# Reading a nanobody interface on a STAS domain, edit by edit

The target is a STAS domain protein from Methanoregulaceae, a family of archaea. The binder is a nanobody, a single antibody domain that usually meets its target through three loops. Here the first loop includes positions 31 and 33, the second runs from about 50 to 57, and the third from about 95 to 101, counting straight along the chain. All structures and binding effects below are computed; none has been measured.

Target: MELQCENRGEIRVVRVSGRIDSSNADEFSRDIRRVITGGSRQLLLDFAGVPYINSAGLRAVLVAAKSLKMPGDRCVICGLSPEVKEIFELAGFMNILRTYPSVDDAITHW

Starting design: EVQLVESGGGLVQAGGSLRLSCVASGITVSDAFMAWYRQPPGNERDWVATILGGDIYYADSVKGRFTVSRDNAKNTLYLQMNSLEPEDTATYYCWDMKSSIWGQGTLVTVSS

Predicted structure:
Amino acid sequence: MELQCENRGEIRVVRVSGRIDSSNADEFSRDIRRVITGGSRQLLLDFAGVPYINSAGLRAVLVAAKSLKMPGDRCVICGLSPEVKEIFELAGFMNILRTYPSVDDAITHW
Amino acid sequence: EVQLVESGGGLVQAGGSLRLSCVASGITVSDAFMAWYRQPPGNERDWVATILGGDIYYADSVKGRFTVSRDNAKNTLYLQMNSLEPEDTATYYCWDMKSSIWGQGTLVTVSS
Repeated sequence: MELQCENRGEIRVVRVSGRIDSSNADEFSRDIRRVITGGSRQLLLDFAGVPYINSAGLRAVLVAAKSLKMPGDRCVICGLSPEVKEIFELAGFMNILRTYPSVDDAITHW
Repeated sequence: EVQLVESGGGLVQAGGSLRLSCVASGITVSDAFMAWYRQPPGNERDWVATILGGDIYYADSVKGRFTVSRDNAKNTLYLQMNSLEPEDTATYYCWDMKSSIWGQGTLVTVSS
């Protein structure tokens, strides 16, 4: 599992690539925390490269989103495959986190 | 093997209160990613609340009226429902993310 970061204005876009499971969920959480402590308060997580996520991975996503809890902070998800989106729906994430189909859609509606 | 058993449902007058219990085995509730759902008669299952570690998230329709808590010693998740309304009438389910197991549900009926 690998993270690649870029900026779109004030928005930090984090491209996640690879499976997120119990073997790397802690690493994922730590890597996202480093992005946030580096000063990023407008965070877009791009999951287009994520073919699979389990409960440990979902926990890591919520932990990351929670760390952006100040007024004006934002954590948004995009690029969910149909399979991963179904997992997000069952977990109630679609009611907790804002999601968009793509990076461009998310940026347009920021 | 994960097992979830809901209880505490019943008939209650509008404005009343009820506490639901979800007793878990095969998982530790203090570490669990769990949710409460409800299914009104003849309708689809609606999300009510999610608990993850120390964080709890609520559907807008229940915020301020419902509270999720847990008793780690009893390995039990609770849903405290206050200021109940007839629209809260539903079968309530607890759900565990890791196992994808649902409980059997407990029926709550709120009369006017």

How does the starting design sit? The modelling settles on no trustworthy placement, so its contacts cannot be read. It is the first running best, and each design below is compared with whichever design holds that place at the time.

## The first and second loops

What happens if four loop residues change together: aspartate 31 to leucine, phenylalanine 33 to tyrosine, threonine 50 to valine and lysine 98 to aspartate? The set removes one negative charge, reverses a positive one, and swaps a hydroxyl group from position 50 to position 33.

Prediction: the design is expected to bind about as well as the running best, which stays as it was. Neither design has a reliable placement, so the contacts cannot say whether the edits are neutral or cancel out.

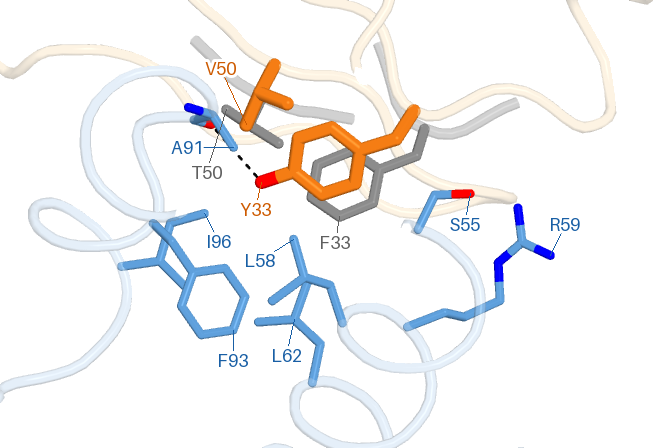
Phenylalanine 33 to tyrosine and threonine 50 to valine, with the old side chains in gray, the new ones in orange and target residues, including Leu58, Leu62 and Phe93, in blue. Only one of the repeated predictions is pictured each time, with dashes for its possible hydrogen bonds; only those that persist from model to model count as bonds in the text.

Does position 50, at the start of the second loop, accept a larger ring? The single edit is threonine 50 to histidine.

Prediction: this edit is expected to reduce affinity, and the running best is kept. Again there is no dependable placement before or after, so the contacts offer no explanation.

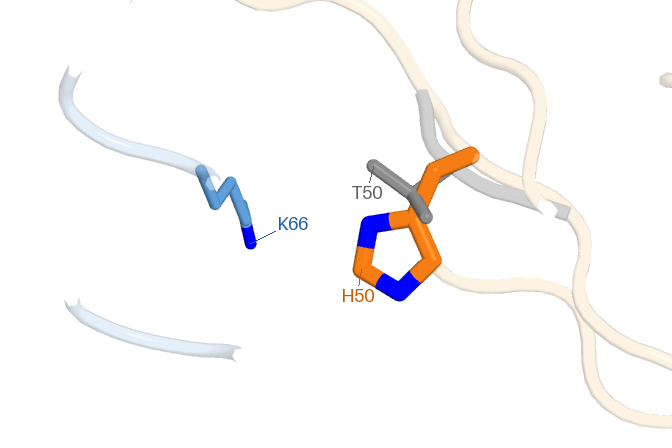
Threonine 50 to histidine near the target's Lys66, with the old binder laid onto the new pose.

## Position 57, the end of the second loop

Would a purely oily side chain do better here than an aromatic one with a hydroxyl? The edit is tyrosine 57 to isoleucine.

Prediction: the effect is strongly positive, and this design becomes the running best. The binder now has a readable placement, with Ile57 resting against the target's Leu62, Phe93 and Ile96. The tyrosine's contacts are unknown, but a likely reason for the gain is that a greasy side chain suits this greasy patch.

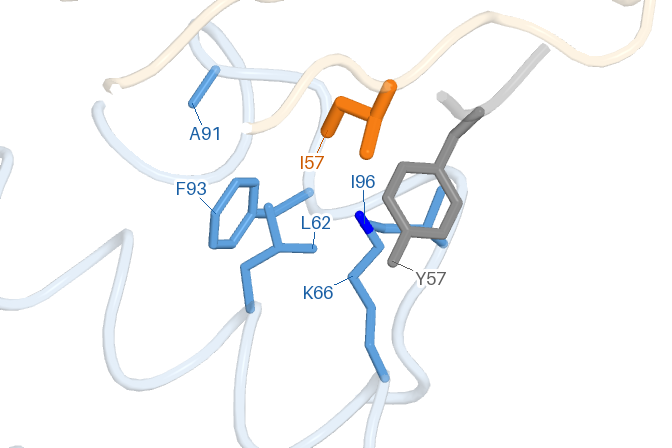
Tyrosine 57 to isoleucine beside the target's Leu62, Phe93 and Ile96.

## Position 98, in the third loop

Can reversing a charge create a useful contact? The edit is lysine 98 to glutamate.

Prediction: affinity is expected to stay about the same, so the running best does not change. The lysine has no lasting contact with the target, while Glu98 hydrogen-bonds to the target's Ser55. That new bond seems to add little by itself, perhaps because Ser55 is polar but carries no charge to pair with the acid.

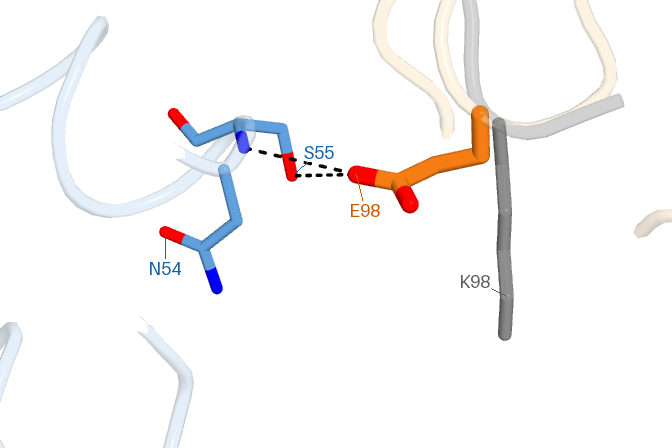
Lysine 98 to glutamate near the target's Asn54 and Ser55.

## Position 52 and its neighbors

Is there room for a bulkier oily residue in the middle of the second loop? The edit is leucine 52 to phenylalanine.

Prediction: the design ranks lower, and the running best stays. Leu52 lies against the target's Arg59; Phe52 keeps that contact and adds Leu62, while the binder's Phe33 gains Phe93. More contact does not bring a better prediction here, and the contacts do not show why.

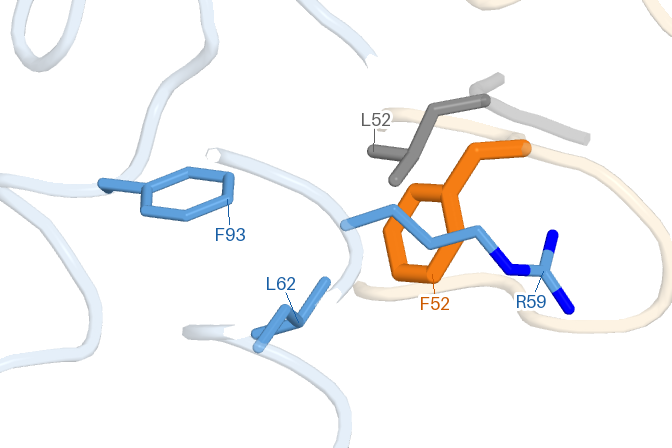
Leucine 52 to phenylalanine beside the target's Arg59, Leu62 and Phe93.

What if several oily positions are reshaped at once? This design combines phenylalanine 33 to tyrosine, leucine 52 to isoleucine, isoleucine 56 to alanine and isoleucine 57 to valine.

Prediction: the set is expected to hurt badly, and it is not carried forward. In the running best, Phe33 touches the target's Ser55, Leu58 and Ala91, Leu52 touches Arg59, and Ile57 covers Leu62, Phe93 and Ile96, while Ile56 only grazes Lys66. The edited design loses its dependable placement. Smaller side chains at 56 and 57 may cover the oily patch less well, but the edits cannot be separated.

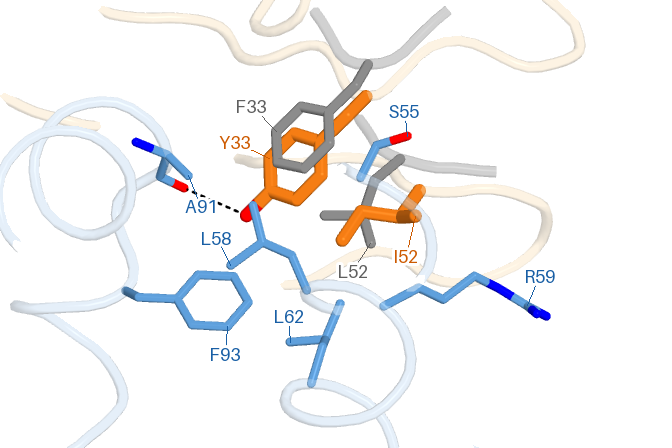
Phenylalanine 33 to tyrosine and leucine 52 to isoleucine, with the target's Leu58, Arg59 and Ala91 among the residues drawn.

## Position 97, where the third loop meets the helix

Does the shape of an oily side chain matter at position 97? The edit is methionine 97 to leucine.

Prediction: this change is predicted to destabilize the complex, and the running best remains. Met97 touches the target's Asn54, Ser55 and Leu58, whereas Leu97 keeps only Ser55. The binder's Asp55 also loses its contact with Leu62. The thinner contact may contribute to the drop.

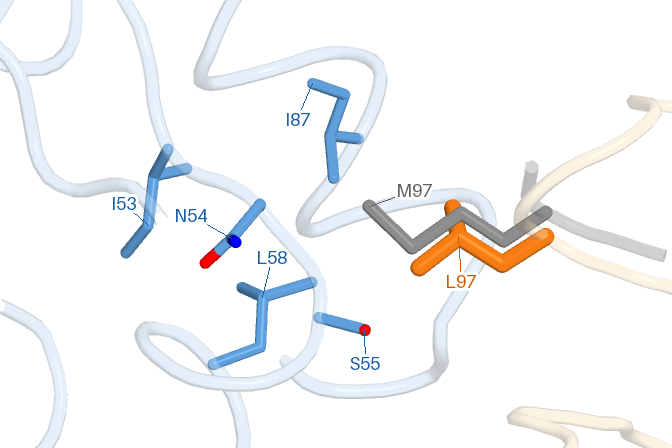
Methionine 97 to leucine near the target's Asn54, Ser55 and Leu58.

What if the side chains at 52 and 97 are trimmed while the acid returns at 98? The edits are leucine 52 to alanine, methionine 97 to alanine and lysine 98 to glutamate.

Prediction: the combination is expected to enhance affinity greatly, and it becomes the running best. Ala52 still touches Arg59, Ala97 only brushes Ser55 and Leu58, and Glu98 hydrogen-bonds to Ser55. Phe33 gives up Ser55 but gains Arg59 and Phe93; Asp55 trades its salt bridge with Lys66 for looser contact. Perhaps the smaller side chains let the loops settle closer, but no single edit can claim the gain. Glutamate 98 alone made little difference.

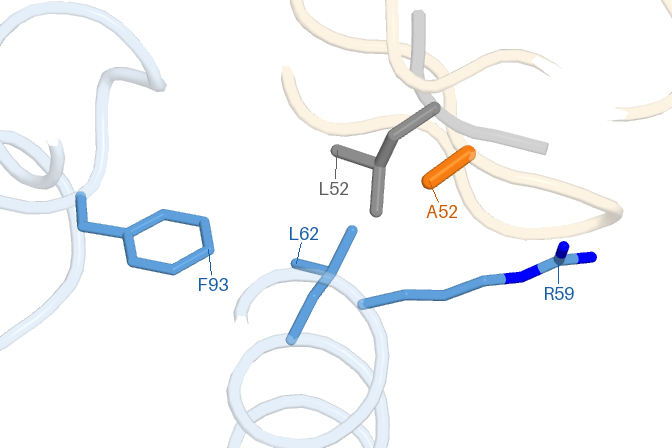
Leucine 52 to alanine near the target's Arg59, Leu62 and Phe93.

## The heart of the second loop

Can the two glycines in this loop carry side chains? The edits are glycine 53 to methionine and glycine 54 to asparagine, together with phenylalanine 33 to tyrosine.

Prediction: the effect is strongly negative, so the running best holds. Yet Met53 gains firm contact with Arg59, Tyr33 hydrogen-bonds to the backbone of Ala91, and Asp55 forms salt bridges with Arg59 and Lys66. Against that, the backbone hydrogen bond from Ile56 to Lys66 disappears. The contacts do not explain so large a drop.

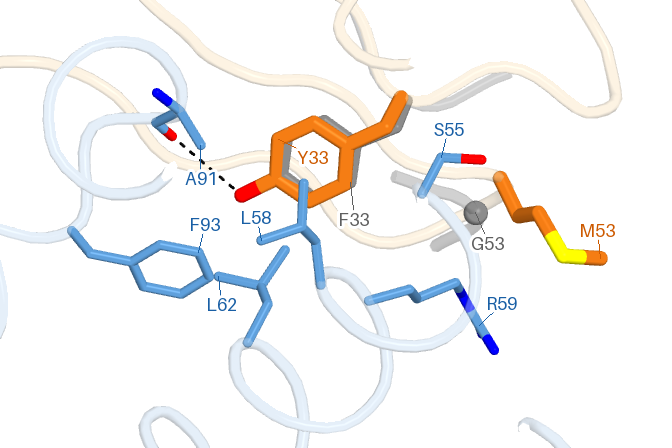
Phenylalanine 33 to tyrosine and glycine 53 to methionine, with the target's Leu58, Arg59 and Ala91 among the residues drawn.

Would an oily residue serve better than an acid at position 55? The edit is aspartate 55 to leucine.

Prediction: the design ranks lower and is set aside. Asp55 touches the target's Leu62 and Lys66; Leu55 touches Leu62 and Val63 instead. Ile56 also loses its backbone hydrogen bond to Lys66. Giving up a negative charge near a positive lysine may be part of the cost in this setting.

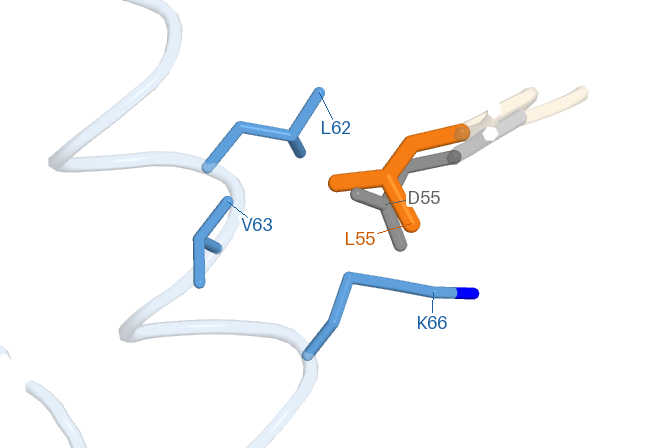
Aspartate 55 to leucine beside the target's Leu62, Val63 and Lys66.

How much does the hydroxyl at position 50 matter? Threonine 50 to valine removes it while nearly keeping the size.

Prediction: this single edit is expected to reduce affinity sharply, and the running best stays. Thr50's side chain hydrogen-bonds to the backbone of the target's Ala91. Valine cannot make that bond and rests on Leu62 instead. Losing the hydroxyl is a likely reason, though neighboring contacts shift too.

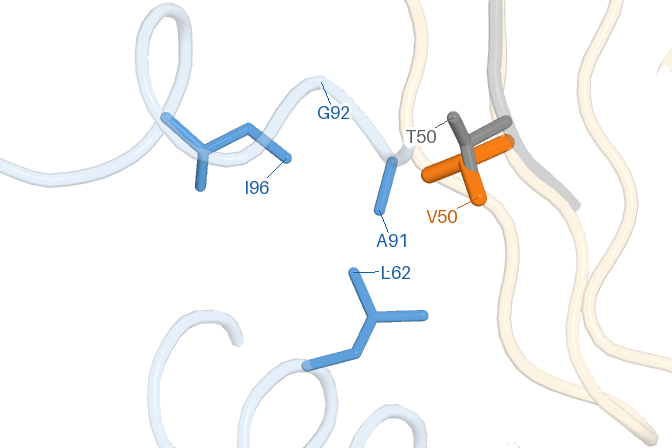
Threonine 50 to valine near the target's Leu62, Ala91 and Gly92.

## Position 33 and its partners

Is an aromatic ring needed at position 33, in the first loop? The edit is phenylalanine 33 to isoleucine.

Prediction: the edit is expected to hurt, and the running best is unchanged. Phe33 reaches the target's Leu58, Arg59, Ala91 and Phe93. Ile33 keeps the first two and adds Ser55, but loses Ala91 and Phe93. The smaller, ringless side chain may simply cover less here.

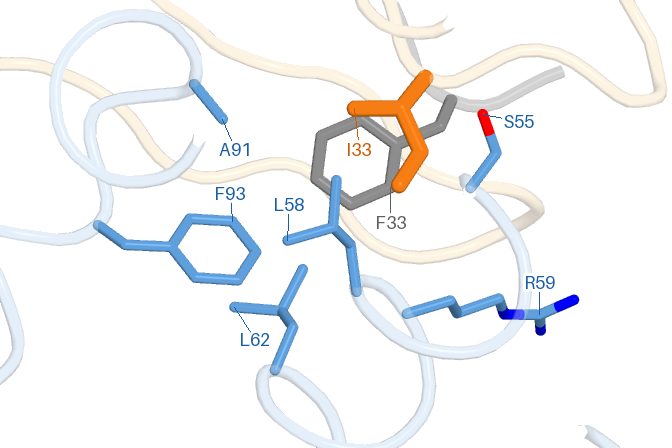
Phenylalanine 33 to isoleucine, with the target's Leu58, Ala91 and Phe93 among the residues drawn.

What does a positive charge do at position 52? Here alanine 52 to arginine comes with phenylalanine 33 to tyrosine and isoleucine 57 to leucine.

Prediction: the set is predicted to destabilize the complex severely, and the running best is retained. Ala52 sits against Arg59, and Ile57 against Leu62 and Ile96; the edited design has no reliable placement. Arginine facing arginine suggests repulsion, but the other edits could matter as well.

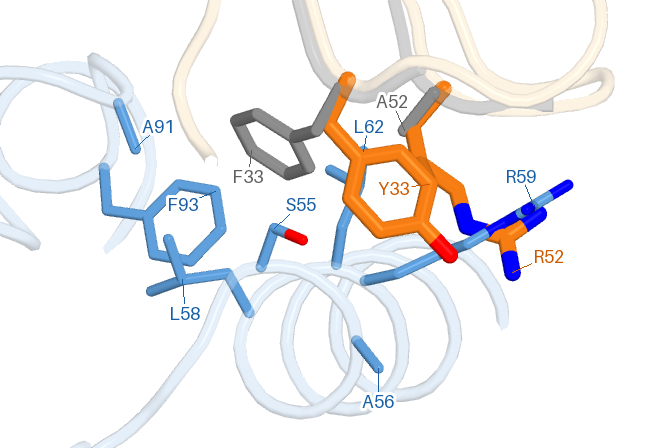
Phenylalanine 33 to tyrosine and alanine 52 to arginine, laid onto the earlier design's pose near the target's Leu58, Arg59 and Phe93.

Can a larger ring work if its surroundings change too? The edits are phenylalanine 33 to tryptophan, threonine 50 to glutamate, alanine 52 to serine and glutamate 98 to glutamine.

Prediction: affinity is expected to fall steeply, and the design is not kept. It has no trustworthy placement, so the contacts of Phe33, Thr50 and Ala52, and the Glu98 bond to Ser55, cannot be traced into it. Tryptophan's bulk is one possible problem among four changes.

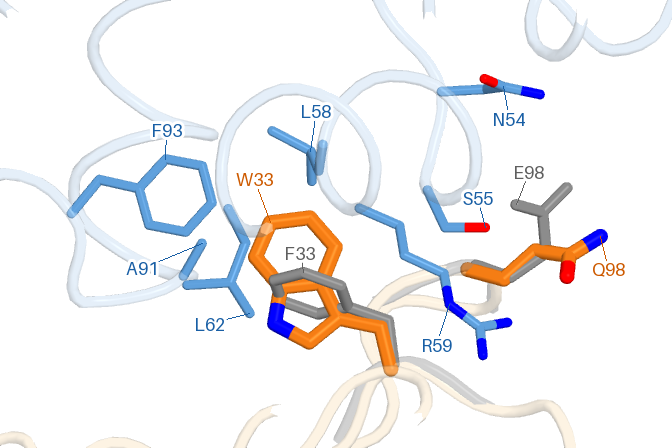
Phenylalanine 33 to tryptophan and glutamate 98 to glutamine, laid onto the earlier design's pose near the target's Ser55, Leu58 and Phe93.

Do gentler swaps fare differently? This design has aspartate 31 to glutamine, phenylalanine 33 to tyrosine, aspartate 55 to glutamate and isoleucine 57 to leucine.

Prediction: it ranks far lower, leaving the running best in place. On paper the contacts grow: Tyr33 bonds to the backbone of Ala91, Glu55 forms a salt bridge with Lys66, and Leu57 adds Lys66. Residue 31 has no lasting contact either way. The contacts leave the drop unexplained.

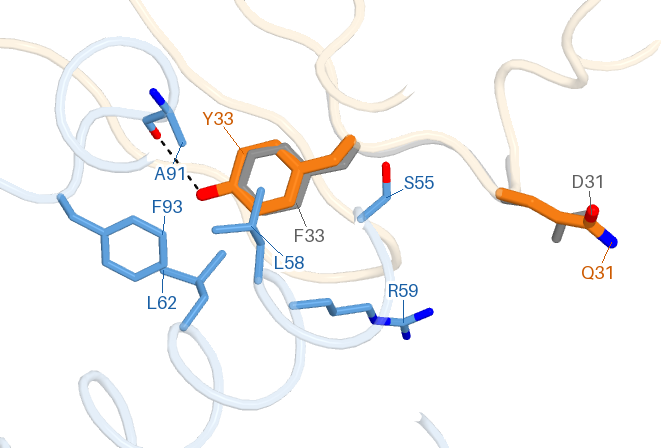
Phenylalanine 33 to tyrosine and aspartate 31 to glutamine, with the target's Leu58, Ala91 and Phe93 among the residues drawn.

What about phenylalanine 33 to valine, aspartate 55 to leucine, isoleucine 56 to serine and serine 100 to threonine together?

Prediction: the combination is expected to help, and it becomes the running best. Val33 touches only Ser55, while Leu55 covers Leu62, Val63 and Lys66. Ser56 keeps the backbone hydrogen bond to Lys66, and Thr100 grazes Ile87. Thr50 gains contact with Ala91. Leucine 55 alone ranked lower, so its effect seems to depend on its companions; the contacts do not show which edit matters most.

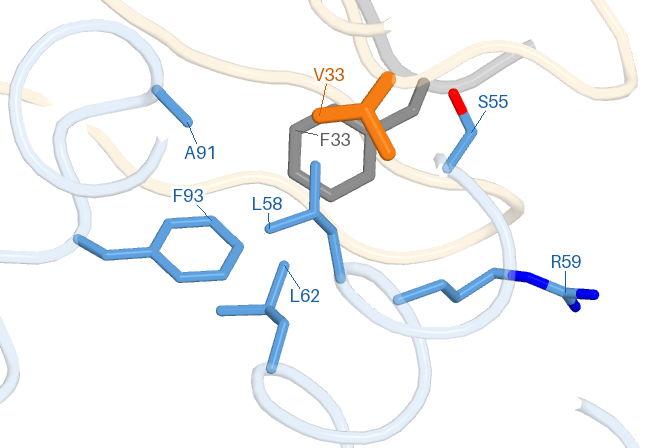
Phenylalanine 33 to valine, with the target's Ser55, Leu58 and Phe93 among the residues drawn.

## The overall best and what this target wants

The overall best is this latest running best, predicted to bind far better than the starting design, with a confidently modelled interface.

Final design: EVQLVESGGGLVQAGGSLRLSCVASGITVSDAVMAWYRQPPGNERDWVATIAGGLSIYADSVKGRFTVSRDNAKNTLYLQMNSLEPEDTATYYCWDAESTIWGQGTLVTVSS

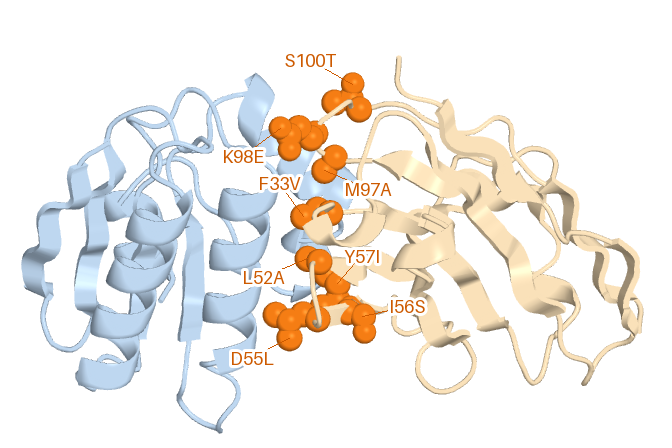
The whole final complex, with the target in pale blue, the binder in pale orange and the side chains that differ from the start as orange spheres.

The predictions favor an oily side chain at position 57, against the target's Leu62 and Ile96. Isoleucine has the clearest support; valine and leucine appear only in groups that rank far lower. Position 50 favors threonine, whose side chain bonds to the backbone of Ala91. Valine there is costly once the binder has a readable placement.

Position 52 favors something small beside Arg59. Alanine belongs to an improving group, phenylalanine alone ranks lower, and arginine, which adds a like charge, appears in a group that ranks far lower. Alanine at 97 and glutamate at 98 arrive with that same improvement, so their shares are uncertain, though Glu98 does bond to Ser55.

Positions 33 and 55 depend on context. Isoleucine 33 and leucine 55 each rank lower alone, yet valine 33 and leucine 55 sit together in the final design. Tyrosine 33 never appears in an improving group, but is never tested alone. At 56, the bond to Lys66 comes from the backbone, so serine can keep it.

The predictions advise against losing the hydroxyl at 50, adding bulk at 52, or judging a design by its number of contacts: several designs gain contacts and still rank lower.